The surface this nanobody covered had a helix on one side, short strands bearing hydrophobic side chains on the other, and an acidic loop beside them. It belongs to a DUF6894 family protein from Methylobacterium. Every structure here was predicted, and every verdict on binding came from scoring those modelled interfaces, with nothing measured.

Target sequence: MKRDLVEPSIGKQMQRFYFDVQNDEAETDHVGVLCRDLDGVRACAVRTAACIAAEEAALRSHYHIIIIVRNEDGQTVFKTSLHIASV

Starting nanobody: QVQLQESGGGLVQAGGSLRLSCAASGRTGILNYMGWFRQAPGKEREFVAAIHIVFDQTYDADSVKGRFAISRDNAKNTVYLQMNSLKPEDTAVYYCAASARINLRTVGDSKKYWGQGTQVTVSS

Structure prediction before any mutation:
């Protein structure tokens, strides 16, 4: 059943994941995003990289963005990178 | 470039309510988070609330939890701060903030876009 206004039970089925950014300076996520599964984790990580890339594209011709995702135990559970090069 | 414009500030009695608005313009498609900070006279700017632009998850400072609610109008690049049960200690200039990066609470101030601020004064 698809319920567009009903949120799932909070806290029991979702976990908090922390999306650290590593580019020319490190940014540590201390707040995190609640995600139900690894598909949600991947979507959030890729969007974060894409948003940063769009911002940086106006300023740089070469840029490397790494998103490292940690679970509540501090363990890395997903990693993605985006390399922008304009020639 | 992203520009942020706040509105809705003013004078209100303790126990009252106000709703702040923040409209984003320019390259708003790069934004990942929008939210609110506040600064009382003589104090450091502090985080109030944030919302993730895609997932609509909200994040509230402990001091406002249960009293303030952040929300977003998907069609208008606008976020709102509903402030209920206002107290004199909520008196501050409220700033809209936005970022392409990680949650507003943890991203550095130089990596945020800022509005000019709107005054909220809560009389006792």
């Amino acid at each position: 059943m698809k319920r567009d206004l009903v949120e799932p039970s909070i806290g029991k089925q979702m976990q908090r994941f922390y999306f650290d950014v590593q580019n020319d300076e490190a940014e540590t996520d201390h707040v995190g995003v609640l995600c139900r599964d690894l598909d949600g984790v991947r979507a959030c990580a890729v969007r974060t990289a894409a948003c940063i890339a769009a911002e940086e594209a106006a300023l740089r011709s070469h840029y490397h963005i790494i998103i490292i995702v940690r679970n509540e135990d501090g363990q890395t559970v997903f990693k993605t990178s985006l390399h922008i090069a304009s020639v | 470039q992203v520009q942020l414009q706040e509105s809705g500030g003013g004078l209100v009695q303790a126990g009252g309510s106000l709703r702040l608005s923040c409209a984003a313009s320019g390259r708003t498609g790069i934004l990942n988070y929008m939210g609110w900070f506040r600064q009382a006279p003589g104090k450091e700017r502090e985080f109030v609330a944030a919302i993730h632009i895609v997932f609509d998850q909200t994040y509230d400072a402990d001091s406002v939890k249960g009293r303030f609610a952040i929300s977003r109008d998907n069609a208008k690049n606008t976020v709102y701060l509903q402030m209920n049960s206002l107290k004199p200690e909520d008196t501050a200039v409220y700033y809209c903030a936005a970022s392409a990066r990680i949650n507003l609470r943890t991203v550095g101030d130089s990596k945020k876009y800022w509005g000019q601020g709107t005054q909220v004064t809560v009389s006792s």

Numbering runs sequentially along each chain, and residues belong to the binder unless marked as the target's. At the start, CDR1 lay along the helix, where N32 hydrogen-bonded to target R47 and T48. CDR2 reached the strand at target L34, while R101 and K111 of CDR3 paired with target glutamates.

The first trial combined R27->L with Y113->R and ranked about level with the start, which was kept. R27 gave up its hydrogen bond to the backbone of target A54, and Y113 its bond to target E55. Neither new side chain found a steady partner, so the contacts do not explain why this cost so little.

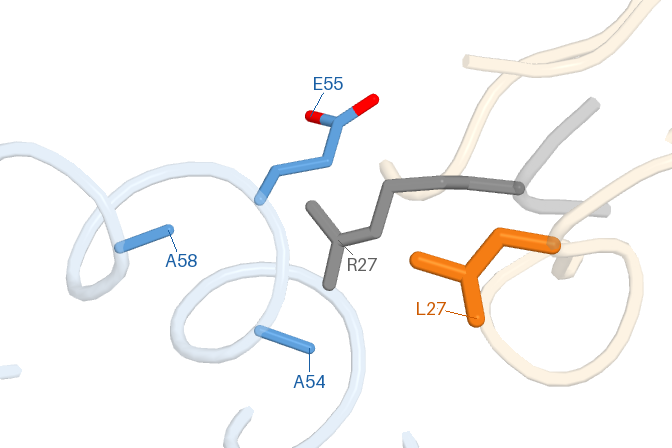
R27->L near target A54, E55 and A58, with the old side chain gray, the new one orange and target residues blue. Here and below, any dashes link polar atoms that lie close in one sampled model; some don't hold up in repeat predictions, and the text doesn't count them.

With I30->L, Q57->N and T106->G, the modelled interface deteriorated. N57 preserved the backbone bond to target L34, but L30 met target A54 without reaching E55, and glycine abandoned target H30. Hydrogen bonds elsewhere went too, so the cost may have been spread out.

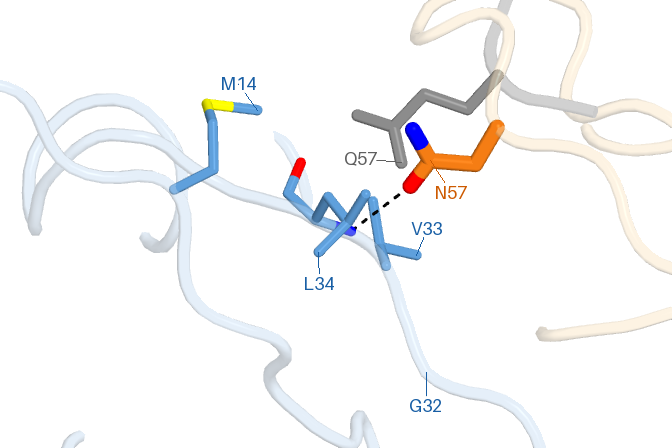
Q57->N beside target G32, V33 and L34.

A100->L and V107->L together ranked lower. Position 100 exchanged target C51 for I52, and N32 also lost that cysteine, while position 107 remained peripheral. The larger side chain at 100 may have disturbed the fit against the helix.

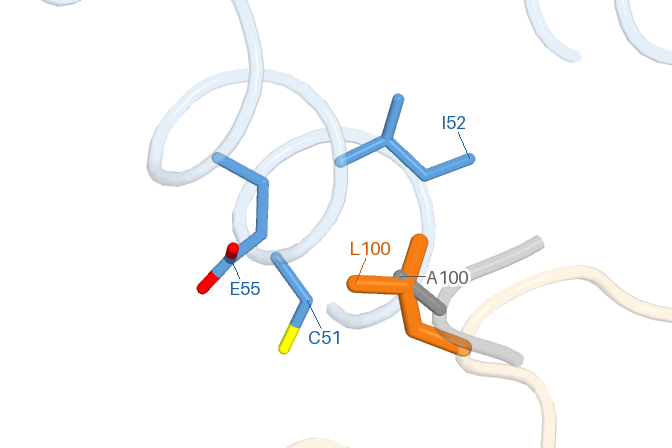
A100->L with target C51, I52 and E55.

Pairing I30->L with I102->T was predicted to boost binding, and this became the best design so far. L30 rested against target E55 but no longer A54. T102 stayed against target D29 and traded target E27 for F19. A smaller, polar side chain plausibly suits this boundary between acidic loop and hydrophobic strand, although neither replacement was tested alone.

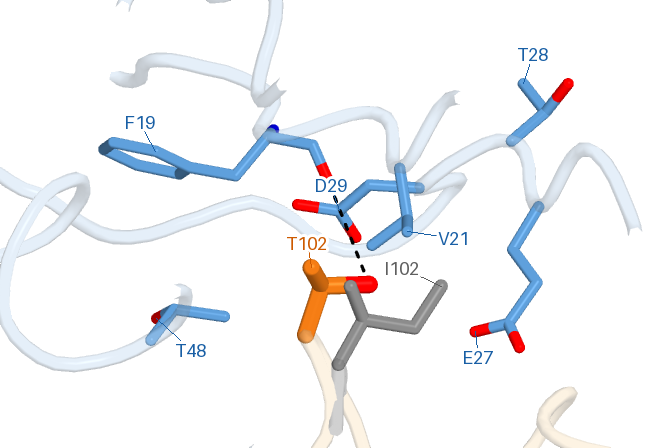
I102->T among target F19, E27 and D29.

N32->Y with V107->K ranked far lower. The complex could not be modelled with confidence, so there were no new contacts to read. Since V107 had no stable partner and N32 bonded to target R47 and T48, I suspect the bulky ring at 32.

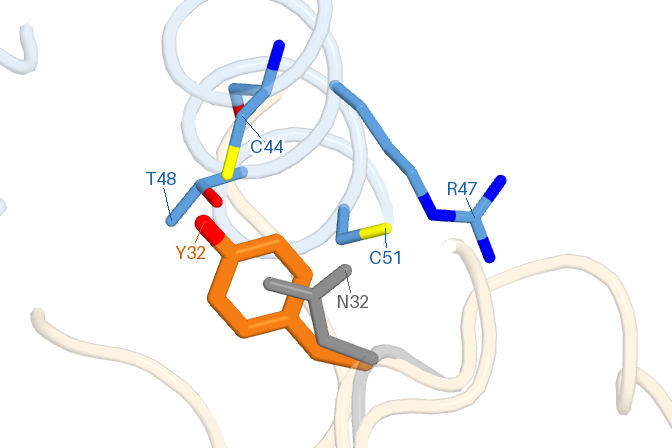
N32->Y laid onto the earlier design's pose, near target R47, T48 and C51.

The modelled interface improved with G29->F and Y59->D, and both were carried forward. F29 only grazed target R47, C51 and A54, and D59 lay against target V31 as the tyrosine had. These small differences leave the gain unexplained, though replacing a glycine could have stiffened CDR1.

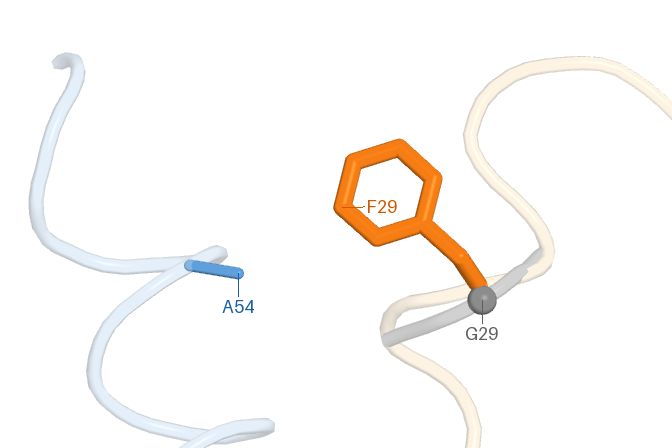
G29->F beside target A54.

K111->Q and Y113->N were predicted to diminish binding sharply. The salt bridge to target E25 and the hydrogen bond to target E55 both vanished. Losing Y113 had been tolerated in the first trial, which points toward the lysine's charge, although the replacement at 113 was different there.

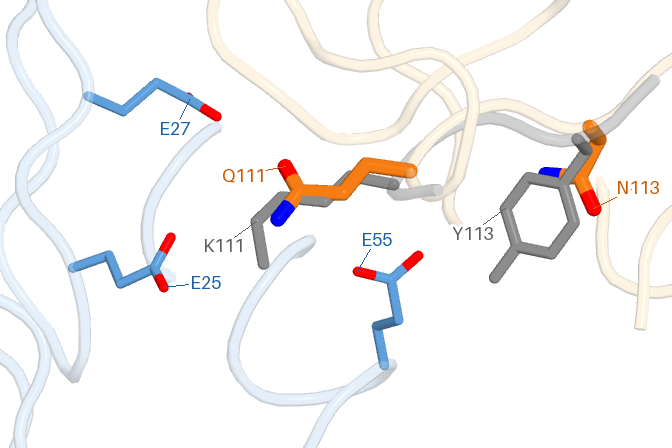
K111->Q and Y113->N with target E25, E27 and E55.

The next trial, D56->G with T106->D, ranked lower. Position 56 had no lasting contact in either form, and 106 merely brushed the loop around target H30. Contacts were actually gained elsewhere, including a salt bridge from K111 to target E27, so they offer no clear cause.

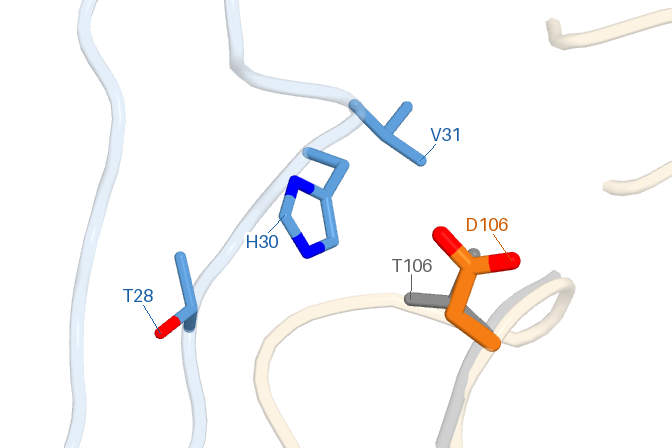
T106->D near target T28, H30 and V31.

Combining H52->I, V54->D and Q57->W made the modelled interface deteriorate. I52 settled against target V33, and D54 formed a salt bridge with target R47. However, W57 moved to target C35 and gave up the backbone bond to target L34, while Q1 and R27 lost their bonds to the helix. Those losses may have outweighed the new charge pair.

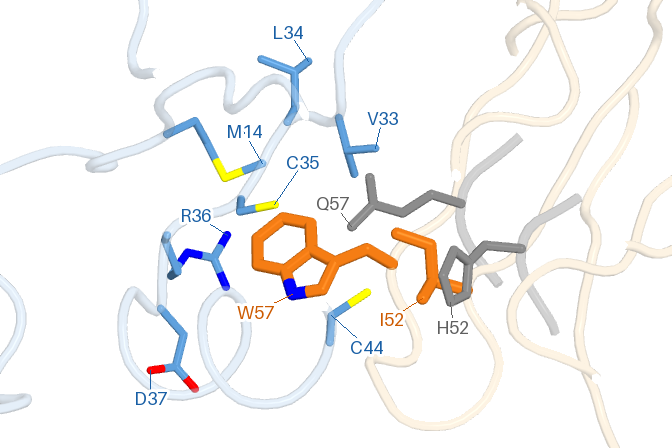
Q57->W and H52->I with target V33, L34, C35 and C44.

Predicted binding diminished with Y33->R and N103->G. The arginine reached target V31 and the backbone of target G32, but glycine removed the contact that N103 had made with that valine. K111 also lost its salt bridge to target E25, and N32 its bond to target T48, so the damage may have been partly indirect.

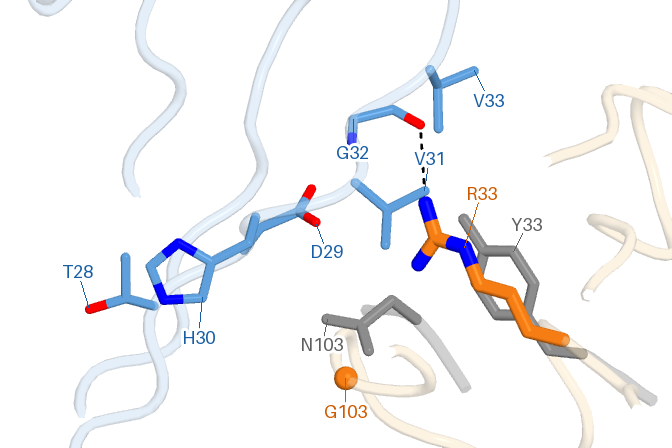
Y33->R and N103->G near target V31, G32 and V33.

F29->E with N103->F ranked lower. Position 29 remained marginal, whereas F103 spread beyond target V31 onto E27, T28 and D29. Covering carboxylates with a nonpolar ring can be costly, and Q1, R27 and N32 each lost hydrogen bonding to the helix, which may explain why broader contact did not help.

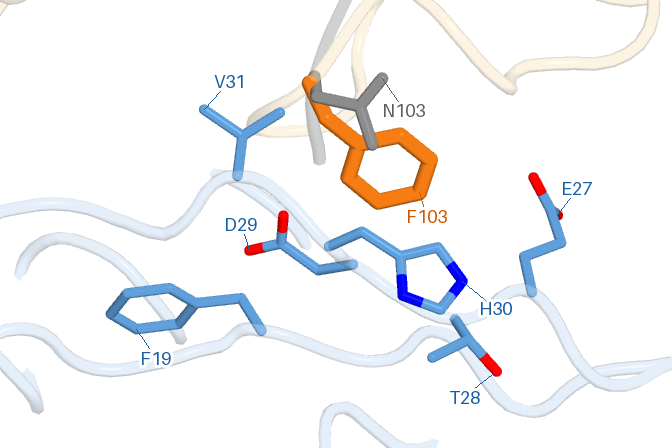
N103->F alongside target E27, T28, D29 and V31.

The modelled interface deteriorated badly under L30->Y, L31->Y and N32->K. Y30 kept target A54 but lost E55, and positions 31 and 32 both stopped hydrogen-bonding to target R47. Lysine still bonded to target T48, but unlike an amide it cannot accept a hydrogen bond from arginine, and its positive charge was probably unwelcome there.

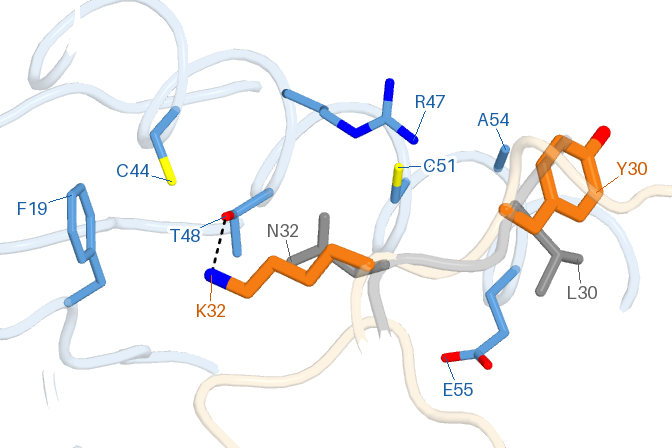
N32->K and L30->Y with target R47, T48, A54 and E55.

F29->Q and L30->H were expected to diminish binding. Q29 only skimmed target R47, and the new histidine lay on target C51 and A54 instead of A54 and E55. Q1 and R101 also lost their bonds to target E55, suggesting that this end of the helix was held less well.

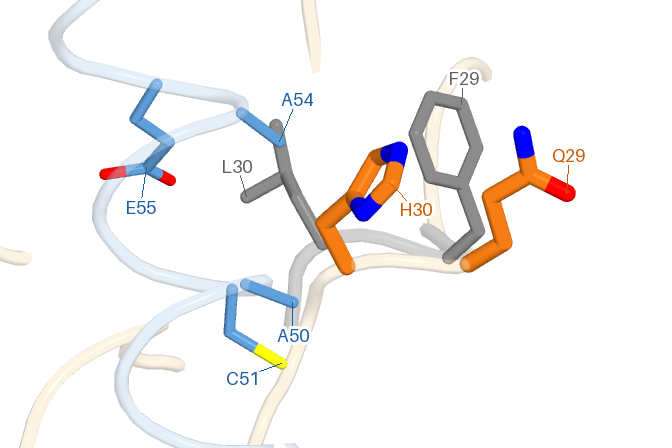
L30->H and F29->Q near target C51, A54 and E55.

N32->Q with R101->T left the ranking essentially unchanged, so the best design so far stood. Q32 retained the hydrogen bonds to target R47 and T48 and added packing against the latter. T101 kept target I52 but shed the salt bridges to target E27, E55 and E56. Either those were worth less than they looked, or the glutamine compensated.

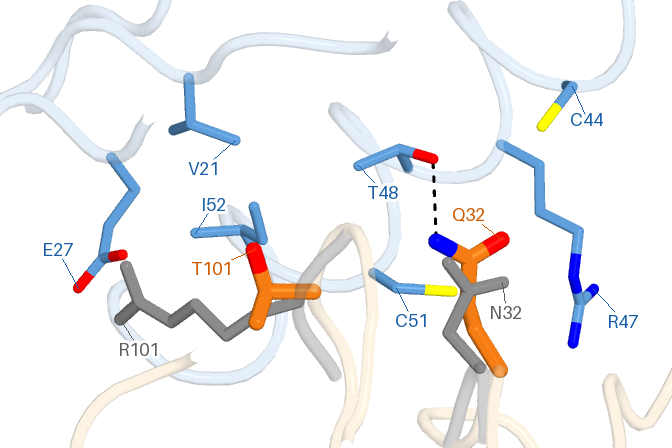
R101->T and N32->Q with target E27, R47, T48 and I52.

Together, N32->Q, H52->F and T106->D ranked higher, and all were kept. Q32 preserved the amide's hydrogen bonds while leaning against target R47. F52 pressed against target V33 and C44, a nonpolar patch that histidine had only brushed, and D106 stayed peripheral. Elsewhere, L30 gained target C51, and T102 gained target V33 and a hydrogen bond to target D29. Better packing seems the likely reason, though no single replacement can claim it.

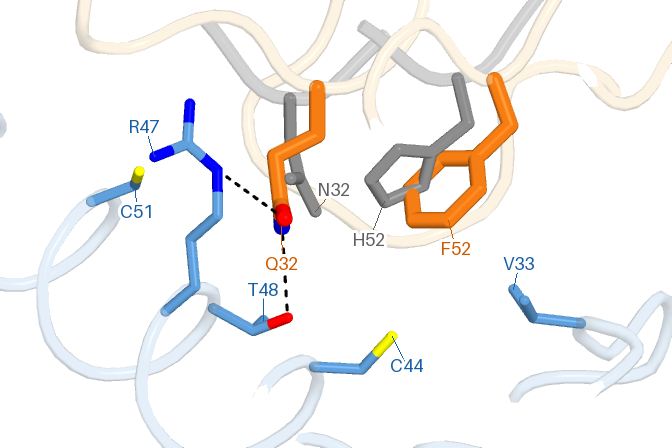
N32->Q and H52->F among target V33, C44, R47 and T48.

Against this new design, L30->I, N103->L and K111->N were predicted to diminish binding greatly. I30 lost target C51, L103 lay against the acidic loop without the asparagine's bond to target D29, and N111 forfeited the salt bridges to target E25 and E27. Once again, a large drop accompanied removal of the lysine.

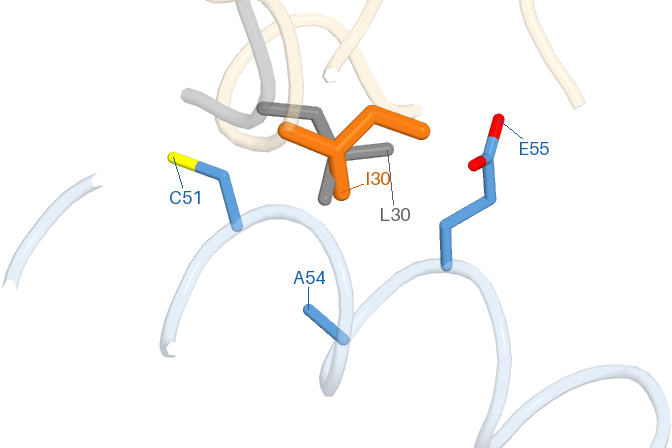
L30->I beside target C51, A54 and E55.

L30->Y with R101->G ranked far lower. Tyrosine covered the same helix residues as leucine, but glycine lost the salt bridges to target E27 and E55 and scarcely reached target I52. Threonine had kept that packing in a neutral trial, so side-chain bulk or loop rigidity at 101 may matter as well as charge. The tyrosine may also share the blame.

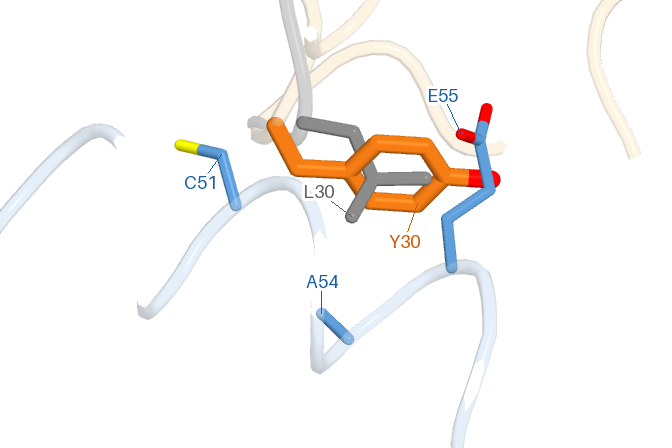
L30->Y against target C51, A54 and E55.

With F52->H and T102->L, the modelled interface deteriorated. Histidine again made only glancing contact with target V33 and C44. Leucine lost target F19 and V33 and, lacking a hydroxyl, touched target D29 without bonding to it. This fits the earlier gains, though it does not separate the two positions.

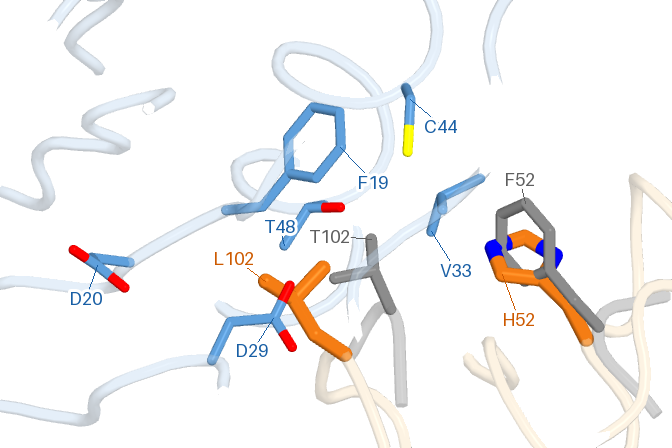
T102->L and F52->H with target F19, D29, V33 and C44.

L31->Y and R105->I diminished predicted binding substantially. Their own contacts hardly changed, with 31 still grazing target R47 and 105 still on target V31. L30 lost target C51, and D106 gained hydrogen bonds to target H30 but approached the like-charged target D29. Removing the neighbouring arginine might have worsened that repulsion, but the contacts explain the size of the drop poorly.

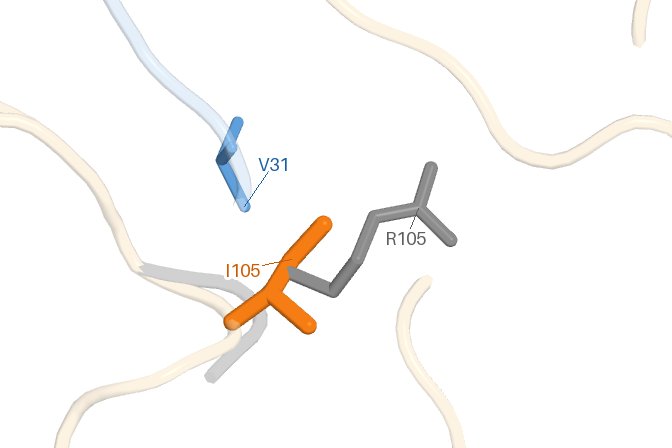
R105->I beside target V31.

The best design overall came from the fifteenth trial and carried G29->F, I30->L, N32->Q, H52->F, Y59->D, I102->T and T106->D. It ranked far higher than the start, and its interface was predicted with confidence.

Final nanobody: QVQLQESGGGLVQAGGSLRLSCAASGRTFLLQYMGWFRQAPGKEREFVAAIFIVFDQTDDADSVKGRFAISRDNAKNTVYLQMNSLKPEDTAVYYCAASARTNLRDVGDSKKYWGQGTQVTVSS

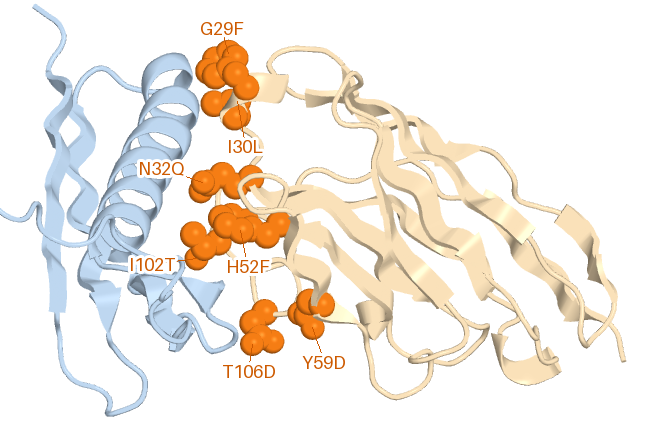
The final complex, with the target pale blue, the binder pale orange and side chains that differ from the start as orange spheres.

Along this target's helix, the predictions favor leucine at 30 against target C51, A54 and E55, and an amide at 32 to hydrogen-bond with target R47 and T48. Toward the strands, they favor phenylalanines at 52 and 55 over target V33 and C44, with Q57 holding the backbone of target L34. At the acidic loop, they prefer the small polar T102 and N103 beside target D29, a positive K111 facing target E25 and E27, and a side chain at 101 that reaches target I52.

Because replacements always came in groups, the cautions are inferences too. The predictions argue against tyrosine at 30 to 32, lysine next to target R47, glycine at 101 or 103, large nonpolar side chains against the acidic loop, and removing the positive charge at 111 or, less clearly, 105. They favor matching each patch's chemistry over simply covering more of it.